The target, a DUF569 domain-containing protein from Aegilops tauschii subsp. strangulata: MDRFYDEQYVRLRNRELDKYYLHADADGVGVSISQRRNSLNVAWRVHIYQGSCGPYLLLHSAAYGRYLAATATPAPALYHGFRAELRDYDHPEVPEIMWLDVRAGLGRGVLLLNAGDRYLRANGKYLRWNTGVTVESRDIENEKVSSMMRWIVEPIDLTERAPRIPDPIRGPPP

The starting binder, a nanobody: QVQLQESGGGLVQAGGSLRLSCAASGSTIKDMLVGWYRQAPGKQREFVAISYGSMIRYAGSVKGRFTISRDNAKNTVYLQMNSLEPEDTAVYYCNVLYGDDFYWGQGTQVTVSA

Backbone model:
Amino acid sequence: MDRFYDEQYVRLRNRELDKYYLHADADGVGVSISQRRNSLNVAWRVHIYQGSCGPYLLLHSAAYGRYLAATATPAPALYHGFRAELRDYDHPEVPEIMWLDVRAGLGRGVLLLNAGDRYLRANGKYLRWNTGVTVESRDIENEKVSSMMRWIVEPIDLTERAPRIPDPIRGPPP
Amino acid sequence: QVQLQESGGGLVQAGGSLRLSCAASGSTIKDMLVGWYRQAPGKQREFVAISYGSMIRYAGSVKGRFTISRDNAKNTVYLQMNSLEPEDTAVYYCNVLYGDDFYWGQGTQVTVSA
């Protein structure tokens, strides 16, 4: 089952780009996809909170202790959507870092819906920016979501190698 | 496959209330992302409300006046619309995301007179 549990460590594998995982980049800001399954850079700690609009989750990079964020920074020319980045925040109810896992029936993988109504998406391996990750709005005129917006939740087994991940931010302020 | 049928639209005076219903058939919708959208003449279709599990979100223009709810036993989604304004006049559409596919109802007209 593709479900998140509070305080869980996970890898997020793209459903369409098999063997590619959501990756926190070495500059501590960028987000991409990578085949390096055993890297700390593809490990994410999940925190689940109840907010004013219902439950949401935070995805906390094990490598850098920063949060997956949907930004308003446009993707490079010729690509649609906006960049996903790692951002520091001192409290959890900031829309940019608030995500919801949407299963929507029996399909494999989850959509990751940001509080800003955009979905996390990998770019295709056939594009020049082929490791890029964006957030994109649902196109109301299309009848389908992209399969590149689905992410398989792979739990990190505690017996493998426990990552050293900072404790989550708990309300204002730490 | 999911099929959606909206009902409950009509003509109402400003300040009035209506309750829209969206009956779903073909599959249960309890674990789906469901929502209401509307389209006024000459405008693009716009988001009104969405619900998934215990998550509920509203467009800023309707927050505090509209309430989305579900009755999973009846496989039905509702939109309670209070304090209606002429600007709320539109065709209202029910929407469900099931798997990777979006399903739309045929819409129900809501007209709010001054």
């Amino acid at each position: 089952m593709d479900r998140f549990y509070d305080e869980q460590y996970v890898r997020l594998r793209n459903r369409e780009l098999d063997k590619y995982y959501l990756h926190a980049d070495a500059d501590g800001v960028g987000v991409s996809i990578s085949q390096r399954r055993n890297s700390l850079n593809v490990a994410w700690r999940v925190h689940i909170y109840q907010g004013s609009c219902g439950p949401y989750l935070l995805l906390h990079s094990a490598a850098y202790g920063r949060y997956l964020a949907a930004t308003a920074t446009p993707a490079p020319a010729l690509y649609h959507g906006f960049r996903a980045e790692l951002r520091d925040y001192d409290h959890p109810e900031v829309p940019e870092i608030m995500w919801l896992d949407v299963r929507a029936g029996l399909g494999r993988g989850v959509l990751l819906l940001n509080a800003g109504d955009r979905y996390l998406r990998a770019n295709g391996k056939y594009l020049r920016w082929n490791t890029g990750v964006t957030v994109e709005s649902r196109d109301i005129e299309n009848e389908k979501v992209s399969s590149m917006m689905r992410w398989i939740v792979e739990p990190i087994d505690l017996t493998e190698r426990a990552p050293r991940i900072p404790d989550p931010i708990r309300g204002p302020p730490p | 496959q999911v099929q959606l049928q909206e009902s409950g639209g009509g003509l109402v005076q400003a300040g009035g209330s209506l309750r829209l219903s969206c009956a779903a058939s073909g599959s249960t919708i309890k674990d789906m992302l469901v929502g209401w959208y509307r389209q006024a003449p000459g405008k693009q279709r716009e988001f009104v409300a969405i619900s998934y599990g215990s998550m509920i979100r509203y467009a800023g223009s309707v927050k505090g006046r509209f309430t989305i709810s579900r009755d999973n036993a009846k496989n039905t989604v509702y939109l309670q619309m209070n304090s209606l304004e002429p600007e709320d006049t539109a065709v209202y559409y029910c929407n469900v995301l099931y798997g990777d596919d979006f399903y739309w109802g045929q819409g129900t007209q809501v007209t709010v007179s001054a």

The site combined a hydrophobic stretch of target strand (Leu100, Val102), a loop with accessible backbone (Arg103 to Gly105), and a charged region where Arg138, Glu143, Lys144 and Arg150 accompanied Val145. The nanobody's CDR2 met the strand, CDR3 reached the loop and the charged region, and framework residues rested on target Ile140. Numbering is sequential along each chain, not by an antibody scheme.

Nothing was measured in a lab: every structure and outcome here was computed.

## Design 1: L33V, Y52M, F102M

When L33V, Y52M and F102M were introduced into the starting nanobody, our first working design, predicted binding was greatly weakened. Two aromatic rings were gone: CDR2's Tyr52 had covered target Leu100 and Val102, and CDR3's Phe102 had lain against target Arg138 and Glu143 to Val145. CDR1's Leu33 had only grazed the surface. The mutant could not be placed reliably, so its contacts are unknown.

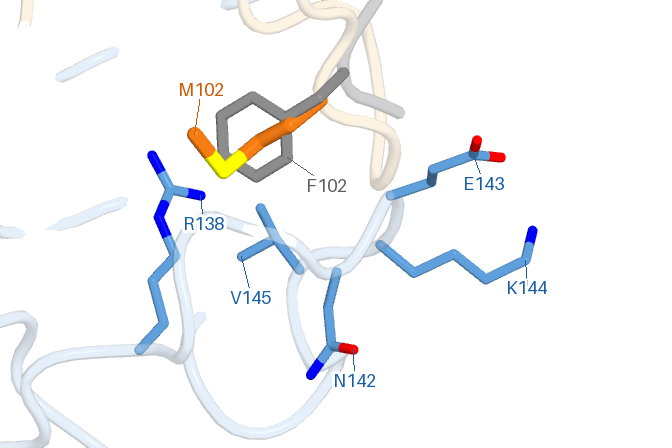
F102M, with the old side chain gray, the new one orange, and target residues including Arg138 and Val145 blue. Each close-up shows one of several predicted models, with close polar atoms joined by dashes; the description keeps to bonds found in a majority of the models.

## Design 2: D31Q, Y52D, N95D

With D31Q, Y52D and N95D, we saw much looser predicted binding. Binder Asp95 turned a hydrogen bond with target Arg138 into a salt bridge, while position 31 stayed peripheral. Asp52, however, lost the tyrosine's packing and its hydrogen bond to the target's Arg103 backbone. A short, charged side chain probably suited that hydrophobic patch poorly.

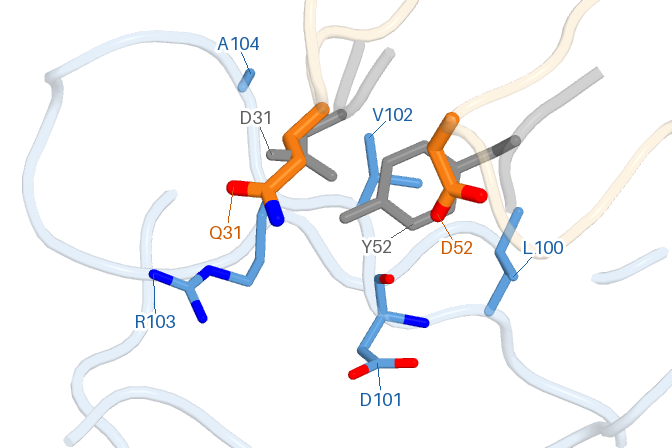
Y52D and D31Q beside target Leu100 to Ala104.

## Design 3: L97W

As a variant of the working design, L97W was predicted to be a far weaker binder. CDR3's Leu97 had nestled against target Ala104 and Val145. Tryptophan may have been too bulky for that space, though no dependable pose emerged to confirm it.

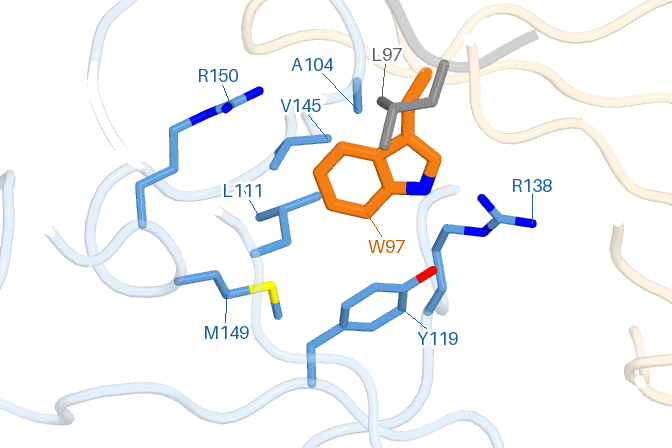
L97W among target Ala104, Tyr119, Arg138 and Val145.

## Design 4: Y52Q, M55L, Y98S

Grafting on Y52Q, M55L and Y98S sharply loosened the modelled grip. Binder Gln52 kept the bond to target Arg103 but let go of target Leu100, which the new Leu55 still touched. Ser98 lost the tyrosine's contact with target Gly105. The nanobody also shifted, giving up hydrogen bonds to target Arg138 and Ala104 while gaining one to Glu143, so the cause is hard to localize.

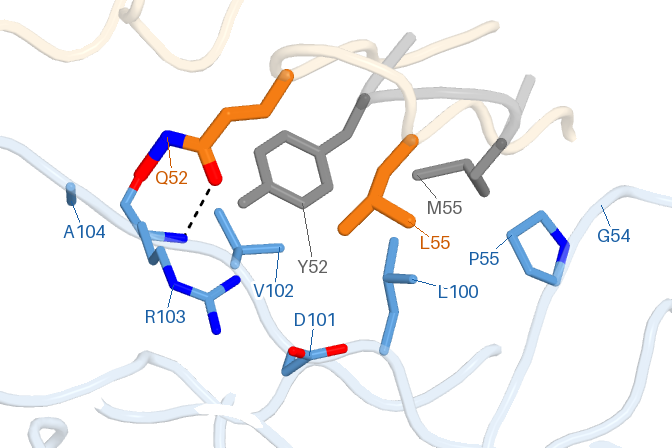
Y52Q and M55L near target Leu100, Val102 and Arg103.

## Design 5: D100Y

D100Y came out as affinity-reducing in the prediction. CDR3's Asp100 had formed salt bridges with target Arg15 and Arg150. Tyrosine packed along target Val145 to Ser147 and hydrogen-bonded to Arg150, but the added surface apparently did not repay the lost charge pairing.

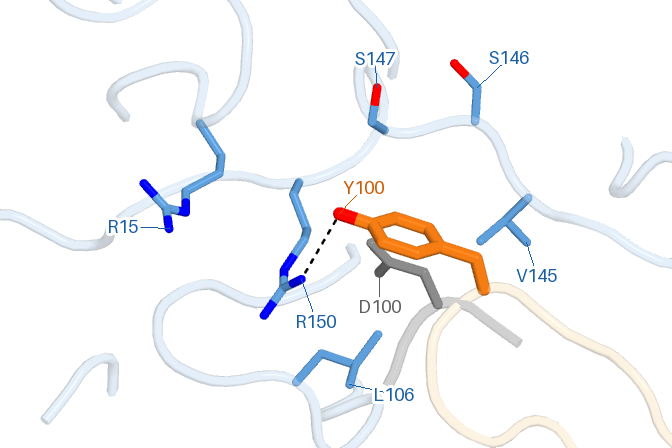
D100Y with target Arg15, Val145, Ser147 and Arg150.

## Design 6: F102Y

Relative to the working design, F102Y made the nanobody a better predicted binder. Tyrosine preserved the ring's packing and the backbone bond to target Glu143, and also reached target Asn142. Elsewhere, binder Tyr52 gained a hydrogen bond to target Ala104, while binder Asn95 lost its bond to Arg138. A ring with a polar tip plausibly suited this polar loop. F102Y was carried forward.

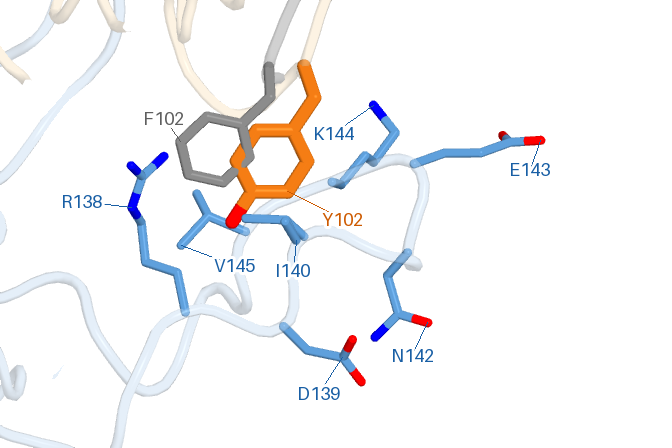
F102Y against target Arg138 and Asn142 to Val145.

## Design 7: D31S, G99L, Y102I

When D31S, G99L and Y102I entered the new working design, computed binding fell steeply. Binder Asp31 had by now formed a backbone bond with target Gly105, which serine lost. Leu99 touched that glycine but gave up the backbone bond to target Ala104. Ile102 kept most of the ring's partners, though not target Asn142. Any of these losses could have contributed.

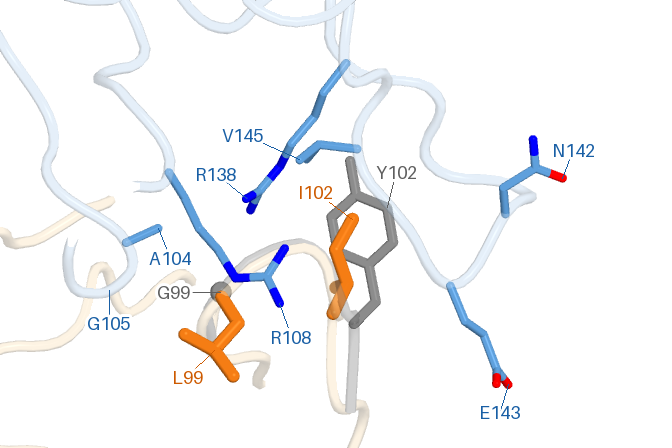
Y102I and G99L with target Ala104, Gly105, Asn142 and Val145.

## Design 8: L33F, D100K, Y102G

Introducing L33F, D100K and Y102G gave much looser predicted binding. No trustworthy pose was found, but the chemistry suggests reasons: lysine put a positive charge where aspartate had paired with target arginines, and glycine removed the ring at binder position 102 altogether. Phenylalanine also added bulk where binder Leu33 had met target Val102.

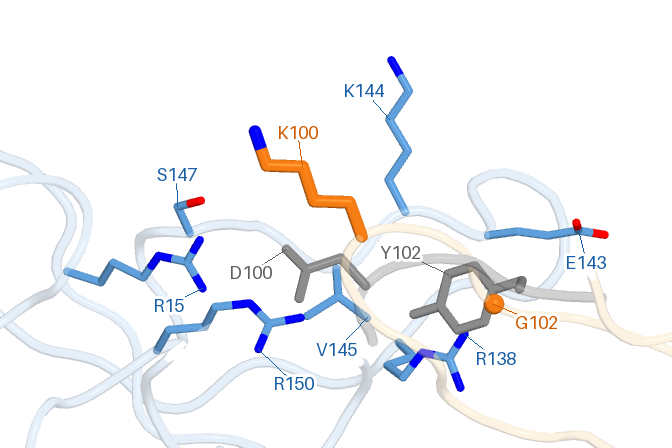
Y102G and D100K with target Arg15, Arg138 and Arg150.

## Design 9: G99A, D100E, Y102T

The variant carrying G99A, D100E and Y102T was a far weaker binder in the model. Glu100 kept the salt bridge to target Arg150 but not Arg15, and Ala99 lost a backbone bond to Arg150. Thr102 held the backbone bond to target Glu143 with none of the ring's packing, suggesting that backbone pairing alone was insufficient.

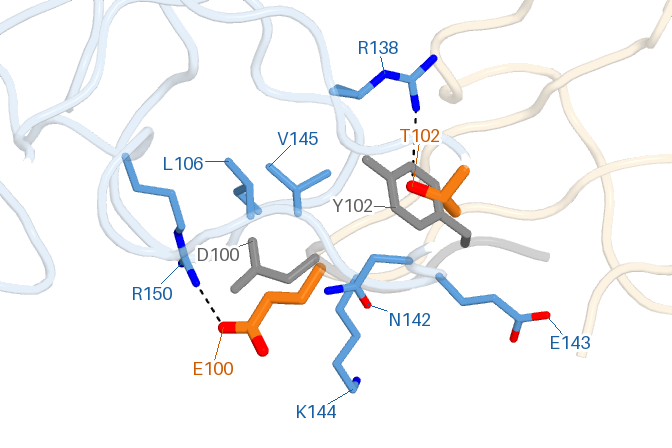
Y102T and D100E near target Glu143, Val145 and Arg150.

## Design 10: L33F

Grafting L33F alone onto the working design greatly loosened its predicted grip. The larger CDR1 residue still touched target Val102 and added Leu113 and Arg138. Those contacts do not explain the drop, although crowding is one possibility.

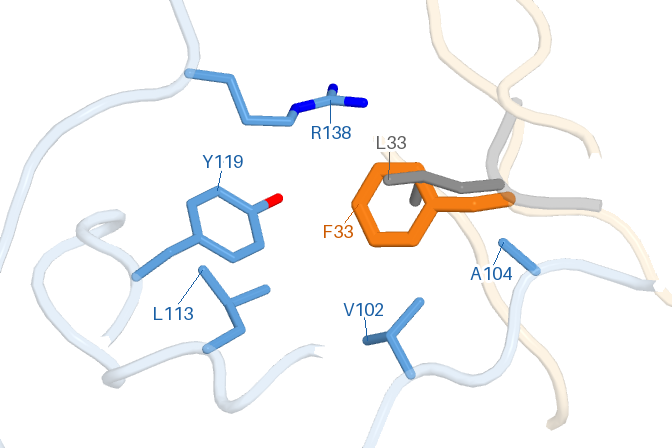
L33F facing target Val102, Leu113 and Arg138.

## Design 11: L33V, R57N

Together, L33V and R57N were computed to be strongly affinity-reducing. Local changes were modest: Val33 still met target Val102, and CDR2's Asn57 stayed on target Ala115, bonding to its backbone instead of Asn114's. The cost may have lain elsewhere, since binder Asp31 and Tyr52 lost hydrogen bonds to target Gly105 and Ala104, respectively.

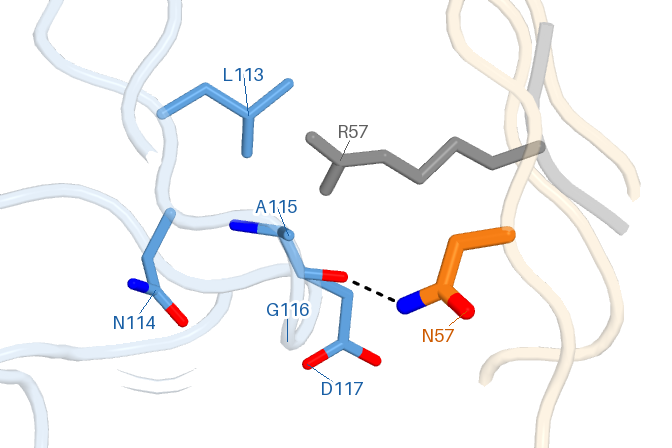
R57N beside target Leu113 to Asp117.

## Design 12: D31T, Y98L, D100E

Compared with the working design, D31T, Y98L and D100E made a much poorer predicted binder. Thr31 and Leu98 both lost hold of target Gly105 and merely brushed Ala104. Glu100 again missed target Arg15, hinting that side-chain length mattered as well as charge.

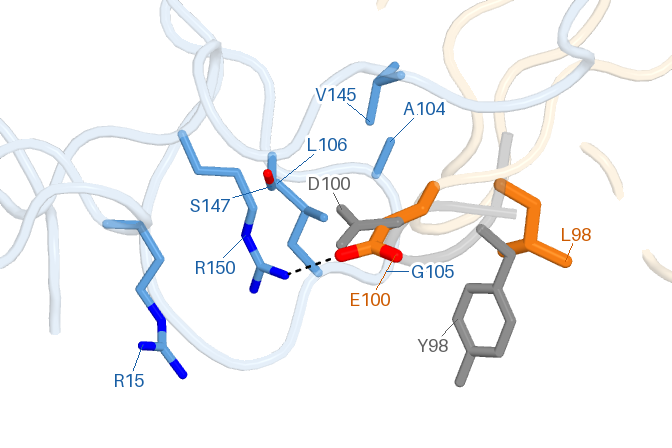
D100E and Y98L with target Arg15, Gly105 and Arg150.

## Design 13: Y52L, I56V, Y102E

When Y52L, I56V and Y102E were introduced, predicted binding was severely weakened, and the pose became uncertain. Binder Ile56 had hardly reached the target, so the likelier cause was losing both tyrosines. Leucine cannot make Tyr52's side-chain hydrogen bonds, and glutamate would bring a negative charge near target Glu143.

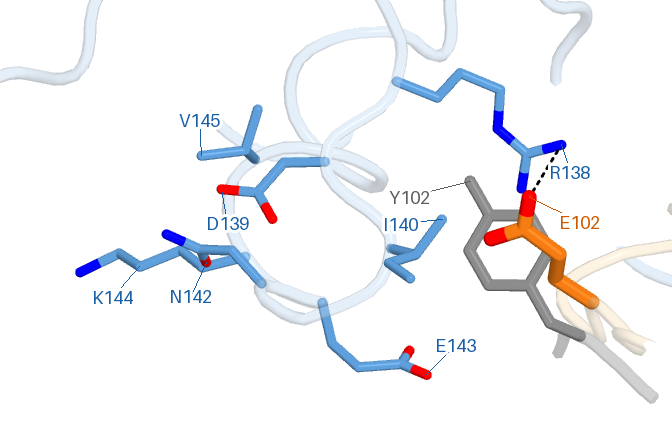
Y102E with target Arg138, Asp139 and Glu143.

## Design 14: M55F, I56N, R57Y

With M55F, I56N and R57Y, we saw tighter predicted binding. In CDR2, Phe55 kept target Leu100 and extended to Cys53 and Gly54. Asn56 paired its backbone with that of target Cys53, and Tyr57 lay on target Ala115 and Gly116, giving up arginine's bond to Asn114. The broader footprint probably helped, though no mutation was tested alone. All three joined the working design.

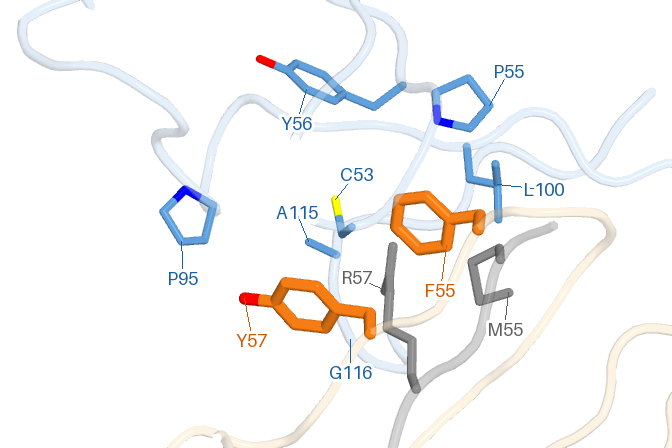
M55F and R57Y among target Cys53, Leu100 and Ala115.

## Design 15: Y98K, D101V

As a variant of that working design, Y98K with D101V was a stronger predicted binder. Lys98 made no lasting contact where tyrosine had touched target Gly105, and Val101 replaced a salt bridge to target Lys144 with packing. These local changes do not readily explain the gain. Farther away, some contacts lapsed, but binder Tyr37 bonded to target Asp117 and binder Tyr57 reached target Cys53 and Met98. Both mutations were kept.

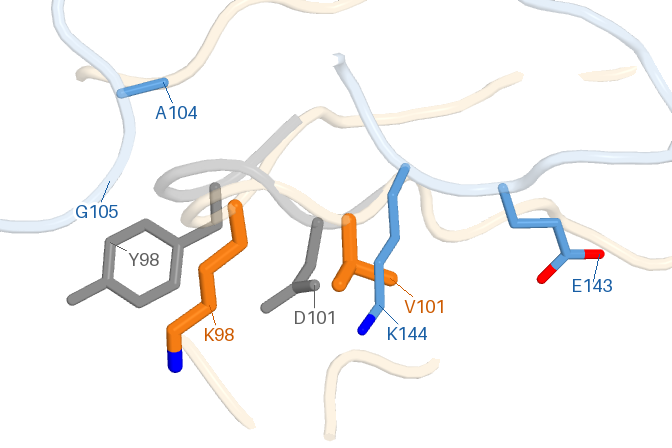
D101V and Y98K near target Gly105 and Lys144.

## The resulting nanobody

The best design overall: QVQLQESGGGLVQAGGSLRLSCAASGSTIKDMLVGWYRQAPGKQREFVAISYGSFNYYAGSVKGRFTISRDNAKNTVYLQMNSLEPEDTAVYYCNVLKGDVYYWGQGTQVTVSA

It carried M55F, I56N, R57Y, Y98K, D101V and F102Y, had a confidently modelled interface, and was predicted to bind far better than the start.

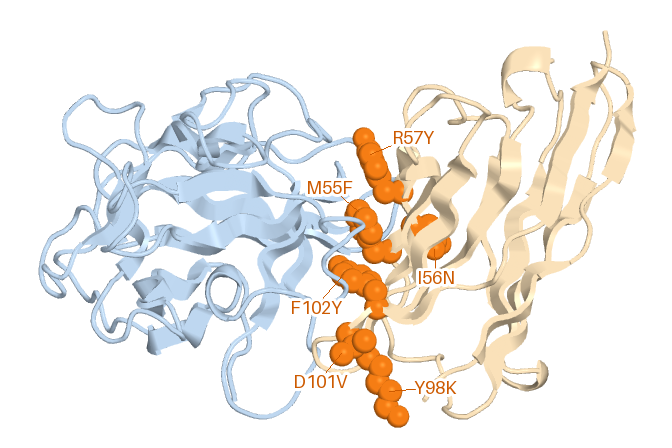
The whole complex, with the target pale blue, the binder pale orange and the mutated side chains as orange spheres.

## What this target wants

The predictions favored aromatic side chains in both main binding loops. In CDR2, Tyr52 combined packing on target Val102 with a hydrogen bond to the Arg103 backbone. Phe55 and Tyr57 spread over the patch around target Cys53 and Met98, with Asn56 pairing backbone to backbone. In CDR3, position 102 did best as tyrosine, which ended up against target Arg138 and Val145 and hydrogen-bonded to Tyr119.

They also favored aspartate at binder position 100, facing target Arg150, and moderately sized leucines at 33 and 97. Neither a ring at binder position 98 nor an acid at 101 was required.

By these predictions, the changes to avoid are extra bulk at binder positions 33 and 97 and loss of the charge at 100. Glutamate at 100 and nonaromatic residues at 52 or 102 also appeared only in much poorer designs, though always alongside other mutations.